An exposed tryptophan on a strand of the target gives this site its character: a broad, flat aromatic surface with an arginine two residues further along the same strand. The target is the PTS EIIB type-4 domain-containing protein from Collinsella, and the binder is a 68-residue minibinder. Structures and shifts in binding alike are computed here; none has been measured.

Target sequence: MAQPKILLTRIDDRFIYGQDVELWNEAVGSNLVLIVNDEIAADSRQWAPMRVAAPEGVWTRFFSVQKAIDIIHTATPRQLILIMVASPSDALALVKGGVPIAKISIGHMQAGEGKRSATPAVAVDDTDIAAFKELQKLGIELEIRYLPSFAPDSIGNLFN

Starting binder sequence: MLTPEEILRRMLKTLESVKGDIEDLAKAIDEGDEERAENLIESIEEKIEFIQILAGLYFYVKELRRRQ

This is the structural model for those sequences.
Amino acid sequence: MAQPKILLTRIDDRFIYGQDVELWNEAVGSNLVLIVNDEIAADSRQWAPMRVAAPEGVWTRFFSVQKAIDIIHTATPRQLILIMVASPSDALALVKGGVPIAKISIGHMQAGEGKRSATPAVAVDDTDIAAFKELQKLGIELEIRYLPSFAPDSIGNLFN
Amino acid sequence: MLTPEEILRRMLKTLESVKGDIEDLAKAIDEGDEERAENLIESIEEKIEFIQILAGLYFYVKELRRRQ
């Protein structure tokens, strides 16, 4: 039974606009970025600007969480996938929906009201922490990593 | 701002990607995999639409350059 080739799953609420996206696509060898976010998937006016901002040679598609769950197994062997979500809750929903994710890279989670800074780039609230704990319980490896060339930050920063 | 040259290069890259999708679509049809075929058709349609958008952007950027 063929599995989709999901080379990286990354939490980064900047999506394609993060300065590190090209480096991550190069490091893992992806040619397709799946942006999984219900709001973006519903607003096709955002798609072309994001495709223009994307690295040259890498295609971008926009799915709701449910559509990603429904169709991920239709991916072809030529589709080398980087999944991007904005939150650990959405990553958890993909895992529970049967998307074959083994590891999640945490890159950027925007600061805001009710959030604690776990690293300079990653802020979390109680909902985020609960989702991370559920992901760990399901056997998903978590890594905080800003750039492919950097050593990971301590994962314990999420839970303090 | 994208240059006219960058826009043309992106159009070419997107067209190459359409070719790949069509090759995969042919396989999905041969295998009777209707769901994969439908997803590939959607991918092709999105890429064609993007090429059309890029063509319009090319014209717009060329006109801006002329006005300077």

The tryptophan is the target's Trp59, and its neighbor is Arg61. Around them lie a helix carrying Ala48, Arg51 and Val52, a loop with Ala54, Glu56 and Gly57, and a second edge formed by Thr74, Ala75, Thr76 and Arg78.

The binder meets this surface with two helices. On helix 1, Arg9 forms a salt bridge with the target's Glu56, the side chain of Arg10 hydrogen-bonds to the target's backbone near Val52, and Asp24 pairs with Arg78. On helix 2, Arg36 and Asn39 reach the Thr74 region, Glu42 and Glu46 face target arginines, and Lys47 and Phe50 lie against Trp59. Each mutant below starts from the running best, the best design found up to that point.

## Mutant 1: Lys47Met

Position 47 sits on the binder's helix 2. With methionine there, the design is a better predicted binder than the start, and it becomes the running best.

Lys47 rests against the target's Trp59, and Met47 keeps that contact. Nearby, the binder's Ser43 now also touches Arg61. A likely reason for the gain is that an uncharged, nonpolar side chain suits the face of a tryptophan better than a charged one.

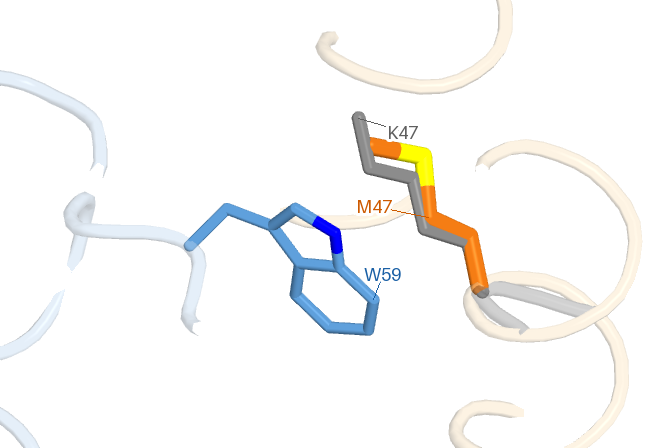
Close-up of Lys47Met, with the old side chain in gray, the new one in orange and the target's Trp59 in blue. Each close-up shows one of several predicted models, with close polar atoms joined by dashes; a bond that most other predictions lack is treated as absent in the text.

## Mutant 2: Arg36Met

This change is also on helix 2, further toward the loop that joins the helices. Computed binding goes down, so the running best stays as it is.

The side chain of Arg36 hydrogen-bonds to the target's backbone at Thr74 and Ala75 and lies along Thr74 and Thr76. Met36 keeps only the contact with Thr74. The binder's Leu40 also loses Thr76, and Ser43 loses Arg61, while Arg9 gains a contact with Glu56. Methionine's side chain cannot offer the hydrogen bonds that arginine's can, which probably accounts for much of the loss.

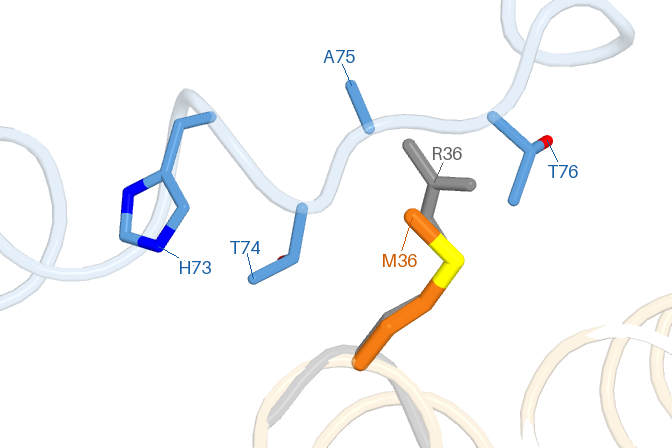
Close-up of Arg36Met, with the target's His73, Thr74, Ala75 and Thr76.

## Mutant 3: Arg10Phe + Glu46Tyr

One change is on helix 1 and the other on helix 2. Together they are predicted to destabilize the complex strongly, and the running best is kept.

Before the changes, the side chain of Arg10 hydrogen-bonds to the target's backbone at Arg51, Val52 and Ala54, and Glu46 forms salt bridges with Arg51 and Arg61. The model finds no placement of the double mutant that it trusts, so there are no new contacts to read. Both changes swap a charged side chain for an aromatic one, and losing those polar links may be the cause. The pair cannot show which change matters more.

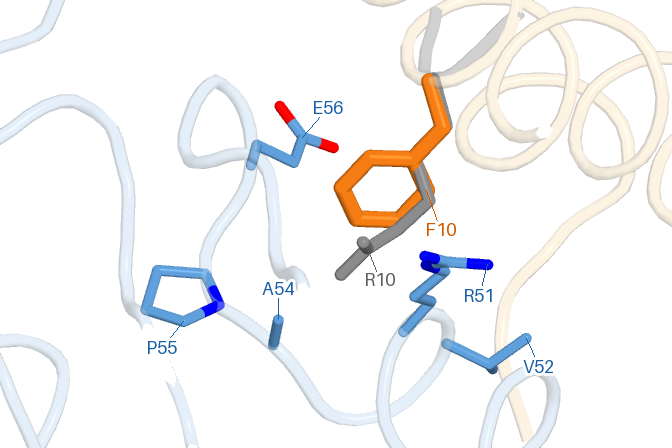
Close-up of Arg10Phe, laid onto the earlier design's pose, with the target's Arg51, Val52, Ala54, Pro55 and Glu56.

## Mutant 4: Arg10Lys + Asp21Glu

Both changes are on helix 1, and both keep the sign of the charge. The modelled interaction gets stronger, and this mutant becomes the running best.

Lys10 still hydrogen-bonds through its side chain to the backbone of Val52 and Ala54, and it now rests against Val52. Asp21 had a salt bridge with the target's Arg78; Glu21 gives that up and only grazes Trp59 and Gln79, while the binder's Glu23 takes over the pairing with Arg78. Ser43 also gains a hydrogen bond to Trp59. Keeping the charges probably lets the network rearrange without breaking, but the two changes cannot be credited separately.

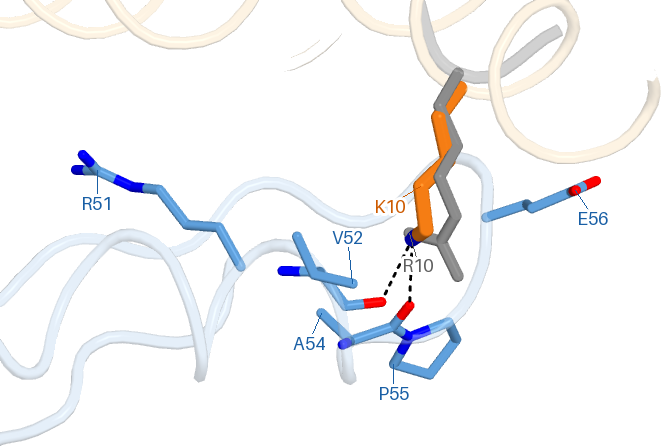
Close-up of Arg10Lys, with the target's Arg51, Val52, Ala54, Pro55 and Glu56.

## Mutant 5: Arg9Ile + Glu42Met

Here a charged residue on each helix becomes nonpolar. The result is a poorer predicted binder, and the running best stands.

Arg9 loses its salt bridge with Glu56, and Ile9 hardly reaches that residue. Glu42 loses its salt bridges with the target's Arg61 and Lys67, and Met42 has only a marginal contact with Arg61. The binder's Lys13 also drops its contact with Gly57. Removing charges that face opposite charges is a plausible cause, though the share of each change is unknown.

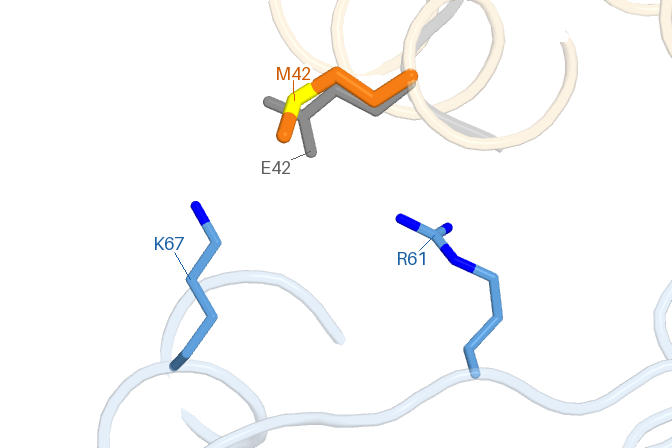
Close-up of Glu42Met, with the target's Arg61 and Lys67.

## Mutant 6: Met47Phe + Phe50Asp

These two positions are neighbors on helix 2, both facing Trp59. The predicted effect is strongly negative, and the running best does not change.

Before the changes, Met47 lies against Trp59, and Phe50 covers Arg51, Val52 and Trp59. Afterward the model has no reliable placement for the binder. Asp50 puts a charge where a large nonpolar ring had been, which is a likely source of trouble; whether Phe47 adds to it cannot be told from this pair.

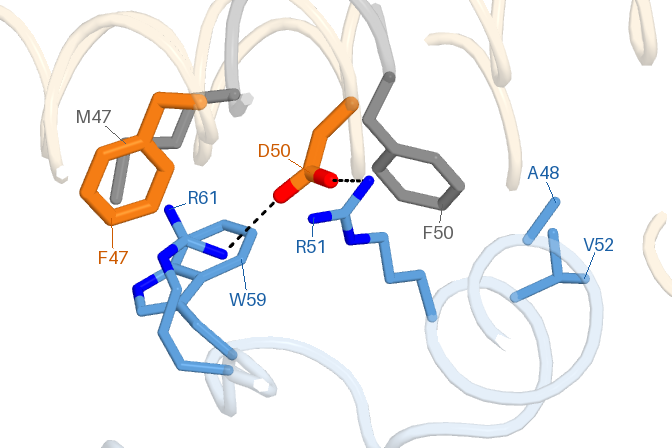
Close-up of Met47Phe and Phe50Asp, with the target's Ala48, Arg51, Val52, Trp59 and Arg61.

## Mutant 7: Asn39Pro

Position 39 lies within helix 2, opposite the target's Arg61 and Thr74. Computed binding is about the same with proline, so the running best is retained.

Asn39 hydrogen-bonds to Arg61 and Thr74. Pro39 loses both bonds but rests against the target's Ile71, and Arg36 no longer touches Thr74. The new nonpolar contact may offset the lost polar ones. Since proline usually disturbs a helix, this near-tie deserves caution.

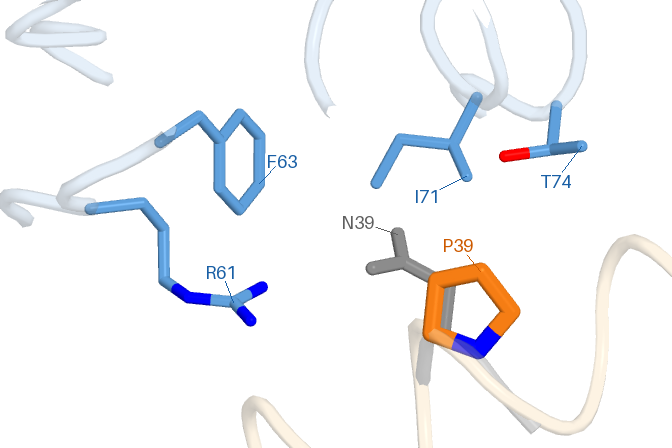
Close-up of Asn39Pro, with the target's Arg61, Phe63, Ile71 and Thr74.

## Mutant 8: Ser43Tyr

Ser43 is a small residue on helix 2, close to Trp59 and Arg61. Tyrosine here makes a far poorer predicted binder, and the running best remains.

The contact list alone would not suggest this. Tyr43 touches Trp59, Arg61 and Gln79, and the binder's Thr14 and Glu21 gain contacts too. But Ser43's hydrogen bond to Trp59 is gone, Glu42 loses its salt bridge with Arg61, and Lys13 loses Gly57. The larger side chain perhaps needs more room than the site offers.

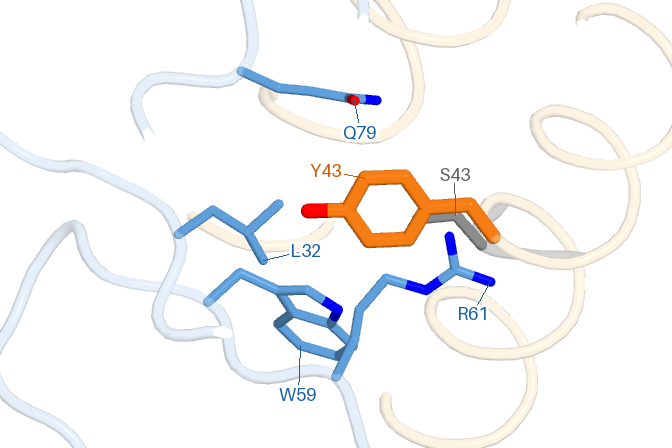
Close-up of Ser43Tyr, with the target's Leu32, Trp59, Arg61 and Gln79.

## Mutant 9: Arg9Asn + Asn39Ser

Each helix receives a shorter polar side chain. The modelled interaction gets weaker, and the running best is unchanged.

Asn9 keeps a hydrogen bond to Glu56 but not the salt bridge that Arg9 makes. Ser39 keeps the hydrogen bond to Thr74 but loses the one to Arg61. Lys13 again loses Gly57. The missing charge at position 9 is a reasonable suspect, but the pair leaves the blame shared.

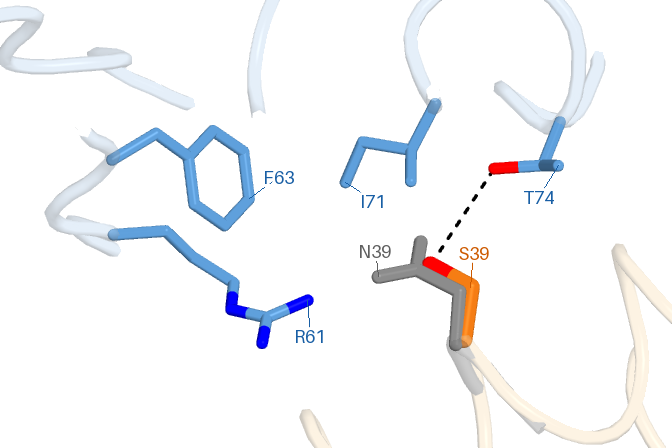
Close-up of Asn39Ser, with the target's Arg61, Phe63, Ile71 and Thr74.

## Mutant 10: Glu21Arg

This single change reverses the charge at position 21 of helix 1. It is predicted to destabilize the complex by a large margin, and the running best holds.

Glu21 has only slight contact with Trp59 and Gln79, yet with Arg21 the model no longer settles on a believable placement. The target's Arg78 lies in this neighborhood, so a second positive charge may be unwelcome. The few direct contacts do not explain the size of the drop.

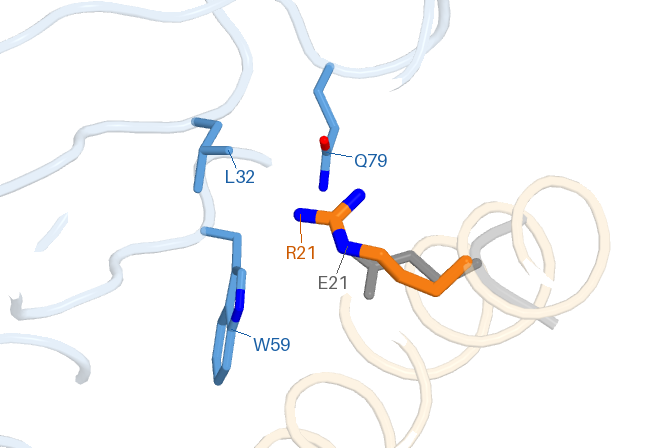
Close-up of Glu21Arg, laid onto the earlier design's pose, with the target's Leu32, Trp59 and Gln79.

## Mutant 11: Leu40Trp

Leu40 is on helix 2, against the target's Thr76. With tryptophan in its place, computed binding goes down sharply, and the running best carries on.

Trp40 touches Thr76 and also Gln79. Elsewhere, Glu23 loses its salt bridge with Arg78, Asp24 loses its hydrogen bond to Thr76, and Lys13 loses Gly57. A much bulkier side chain probably pushes these neighbors out of place, costing more than its extra contact returns.

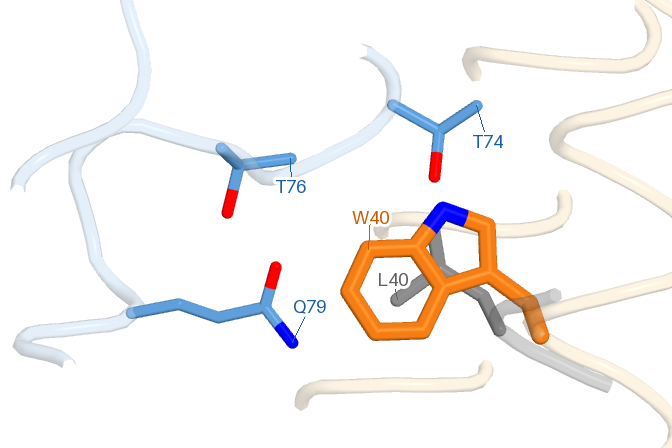
Close-up of Leu40Trp, with the target's Thr74, Thr76 and Gln79.

## Mutant 12: Glu6Tyr + Glu42Lys

One change is near the start of helix 1, the other in helix 2. The predicted effect is close to neutral, and the running best stays in place.

Glu6 only skims Glu56, whereas the side chain of Tyr6 hydrogen-bonds to the backbone of Val52. Glu42 gives up its salt bridges with Arg61 and Lys67, and Lys42 sits near Lys67 with the same charge. The binder's Leu2 also loses Val52. The gain at position 6 may balance the loss at 42, but neither change is tested alone.

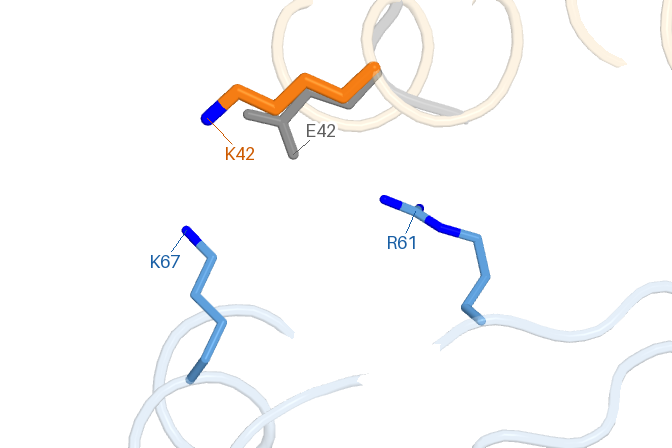
Close-up of Glu42Lys, with the target's Arg61 and Lys67.

## Mutant 13: Asp33Asn + Val61Ala

Position 33 is in the loop between the helices, and position 61 is far along helix 2. This double mutant is a better predicted binder and becomes the running best.

Neither position has a lasting contact with the target, before or after. Lys10 shifts a side-chain hydrogen bond from the backbone of Val52 to that of Arg51, and Lys13 loses Gly57. These small shifts do not explain the gain, and the pair does not show which change brings it.

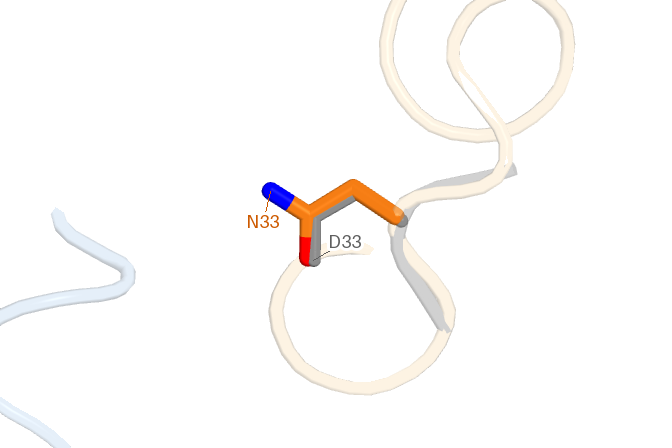
Close-up of Asp33Asn, with no target residue close enough to be drawn.

## Mutant 14: Asn39Val + Ser43Glu

Both changes are on helix 2, facing the target's strands. The result is a poorer predicted binder, and the running best is kept.

Val39 trades Asn39's hydrogen bond to Arg61 for contacts with Ile71 and Thr74. Glu43 hydrogen-bonds to Trp59 and Gln79 and adds a salt bridge with Arg61. On contacts alone this looks favorable, so they do not explain the decline.

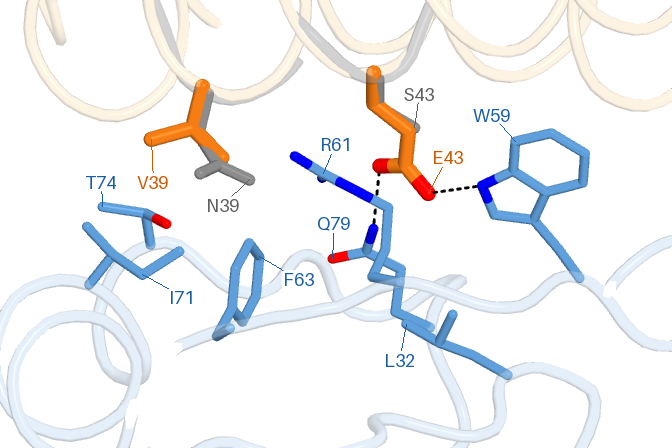
Close-up of Asn39Val and Ser43Glu, with the target's Leu32, Trp59, Arg61, Phe63, Ile71, Thr74 and Gln79.

## Mutant 15: Glu21Phe + Glu46Tyr

An acidic residue on each helix becomes aromatic. The modelled interaction gets much weaker, and the running best is not replaced.

Glu46 bridges Arg51 and Arg61 and rests against Trp59, while Glu21 makes only light contact. The model offers no dependable placement for the mutant. Losing negative charge opposite two arginines is a likely contributor, though the two changes cannot be separated.

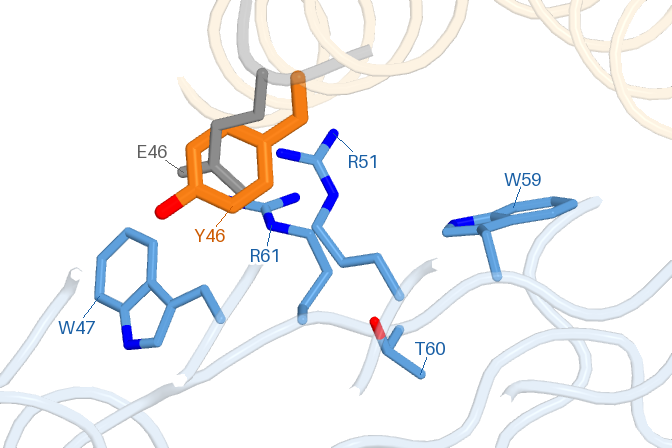
Close-up of Glu46Tyr, with the target's Trp47, Arg51, Trp59, Thr60 and Arg61.

## Mutant 16: Lys19Glu + Ile22Ala

Both changes are on helix 1, away from the target. Computed binding barely moves, and the running best stays.

Neither position has a lasting contact with the target in either version. Lys13 regains Gly57, with no clear benefit. Little direct effect is what one would expect from positions outside the interface.

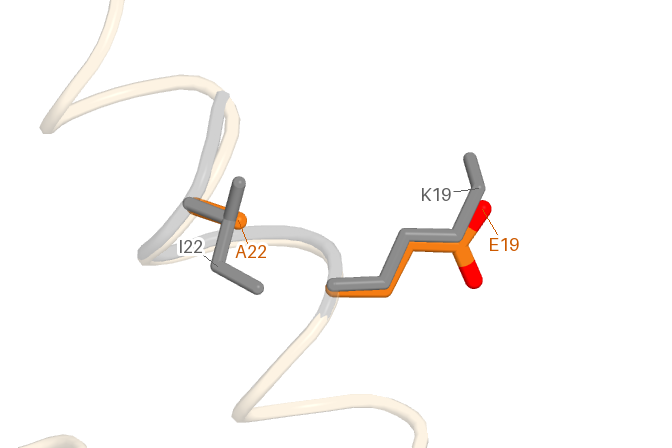
Close-up of Lys19Glu and Ile22Ala, with no target residue close enough to be drawn.

## The best design

The best design is the one from mutant 13. It carries Arg10Lys, Asp21Glu, Asp33Asn, Lys47Met and Val61Ala, and it is a far better predicted binder than the start.

Final binder sequence: MLTPEEILRKMLKTLESVKGEIEDLAKAIDEGNEERAENLIESIEEMIEFIQILAGLYFYAKELRRRQ

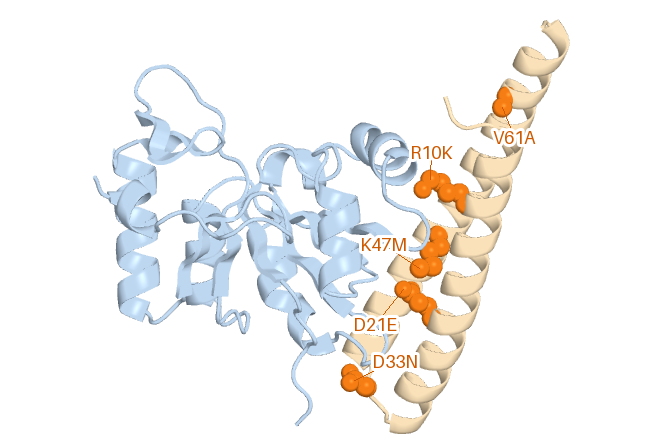
The whole final complex, with the target in pale blue, the binder in pale orange and the side chains that differ from the start as orange spheres.

## What this target wants from a binder

The predictions favor a nonpolar patch over the target's Trp59, framed by charges that match the target's own. Methionine at binder position 47 is the clearest gain, since it is tested alone. Phenylalanine at 50 covers Arg51, Val52 and Trp59, and an acid there looks risky, although it was tried only together with a change at 47.

Around that patch, position 36 wants arginine, whose side chain reaches the backbone at Thr74 and Ala75. Position 10 does well with lysine, and position 9 probably wants arginine opposite Glu56. Glutamate at 46 suits Arg51 and Arg61; both mutants with tyrosine there fail badly, each alongside another change. Position 21 should not become positive. Glutamate at 42 makes sensible salt bridges, but the near-neutral result with lysine leaves its importance open.

Size matters too. The predictions favor keeping serine at 43 and leucine at 40, because a large aromatic at either costs much even as it adds contacts. Position 39 is less clear: proline is neutral, while serine and valine appear only in weaker pairs. Finally, the gain from the changes at 33 and 61 is a reminder that positions away from the interface can matter in the prediction for reasons the contacts do not show.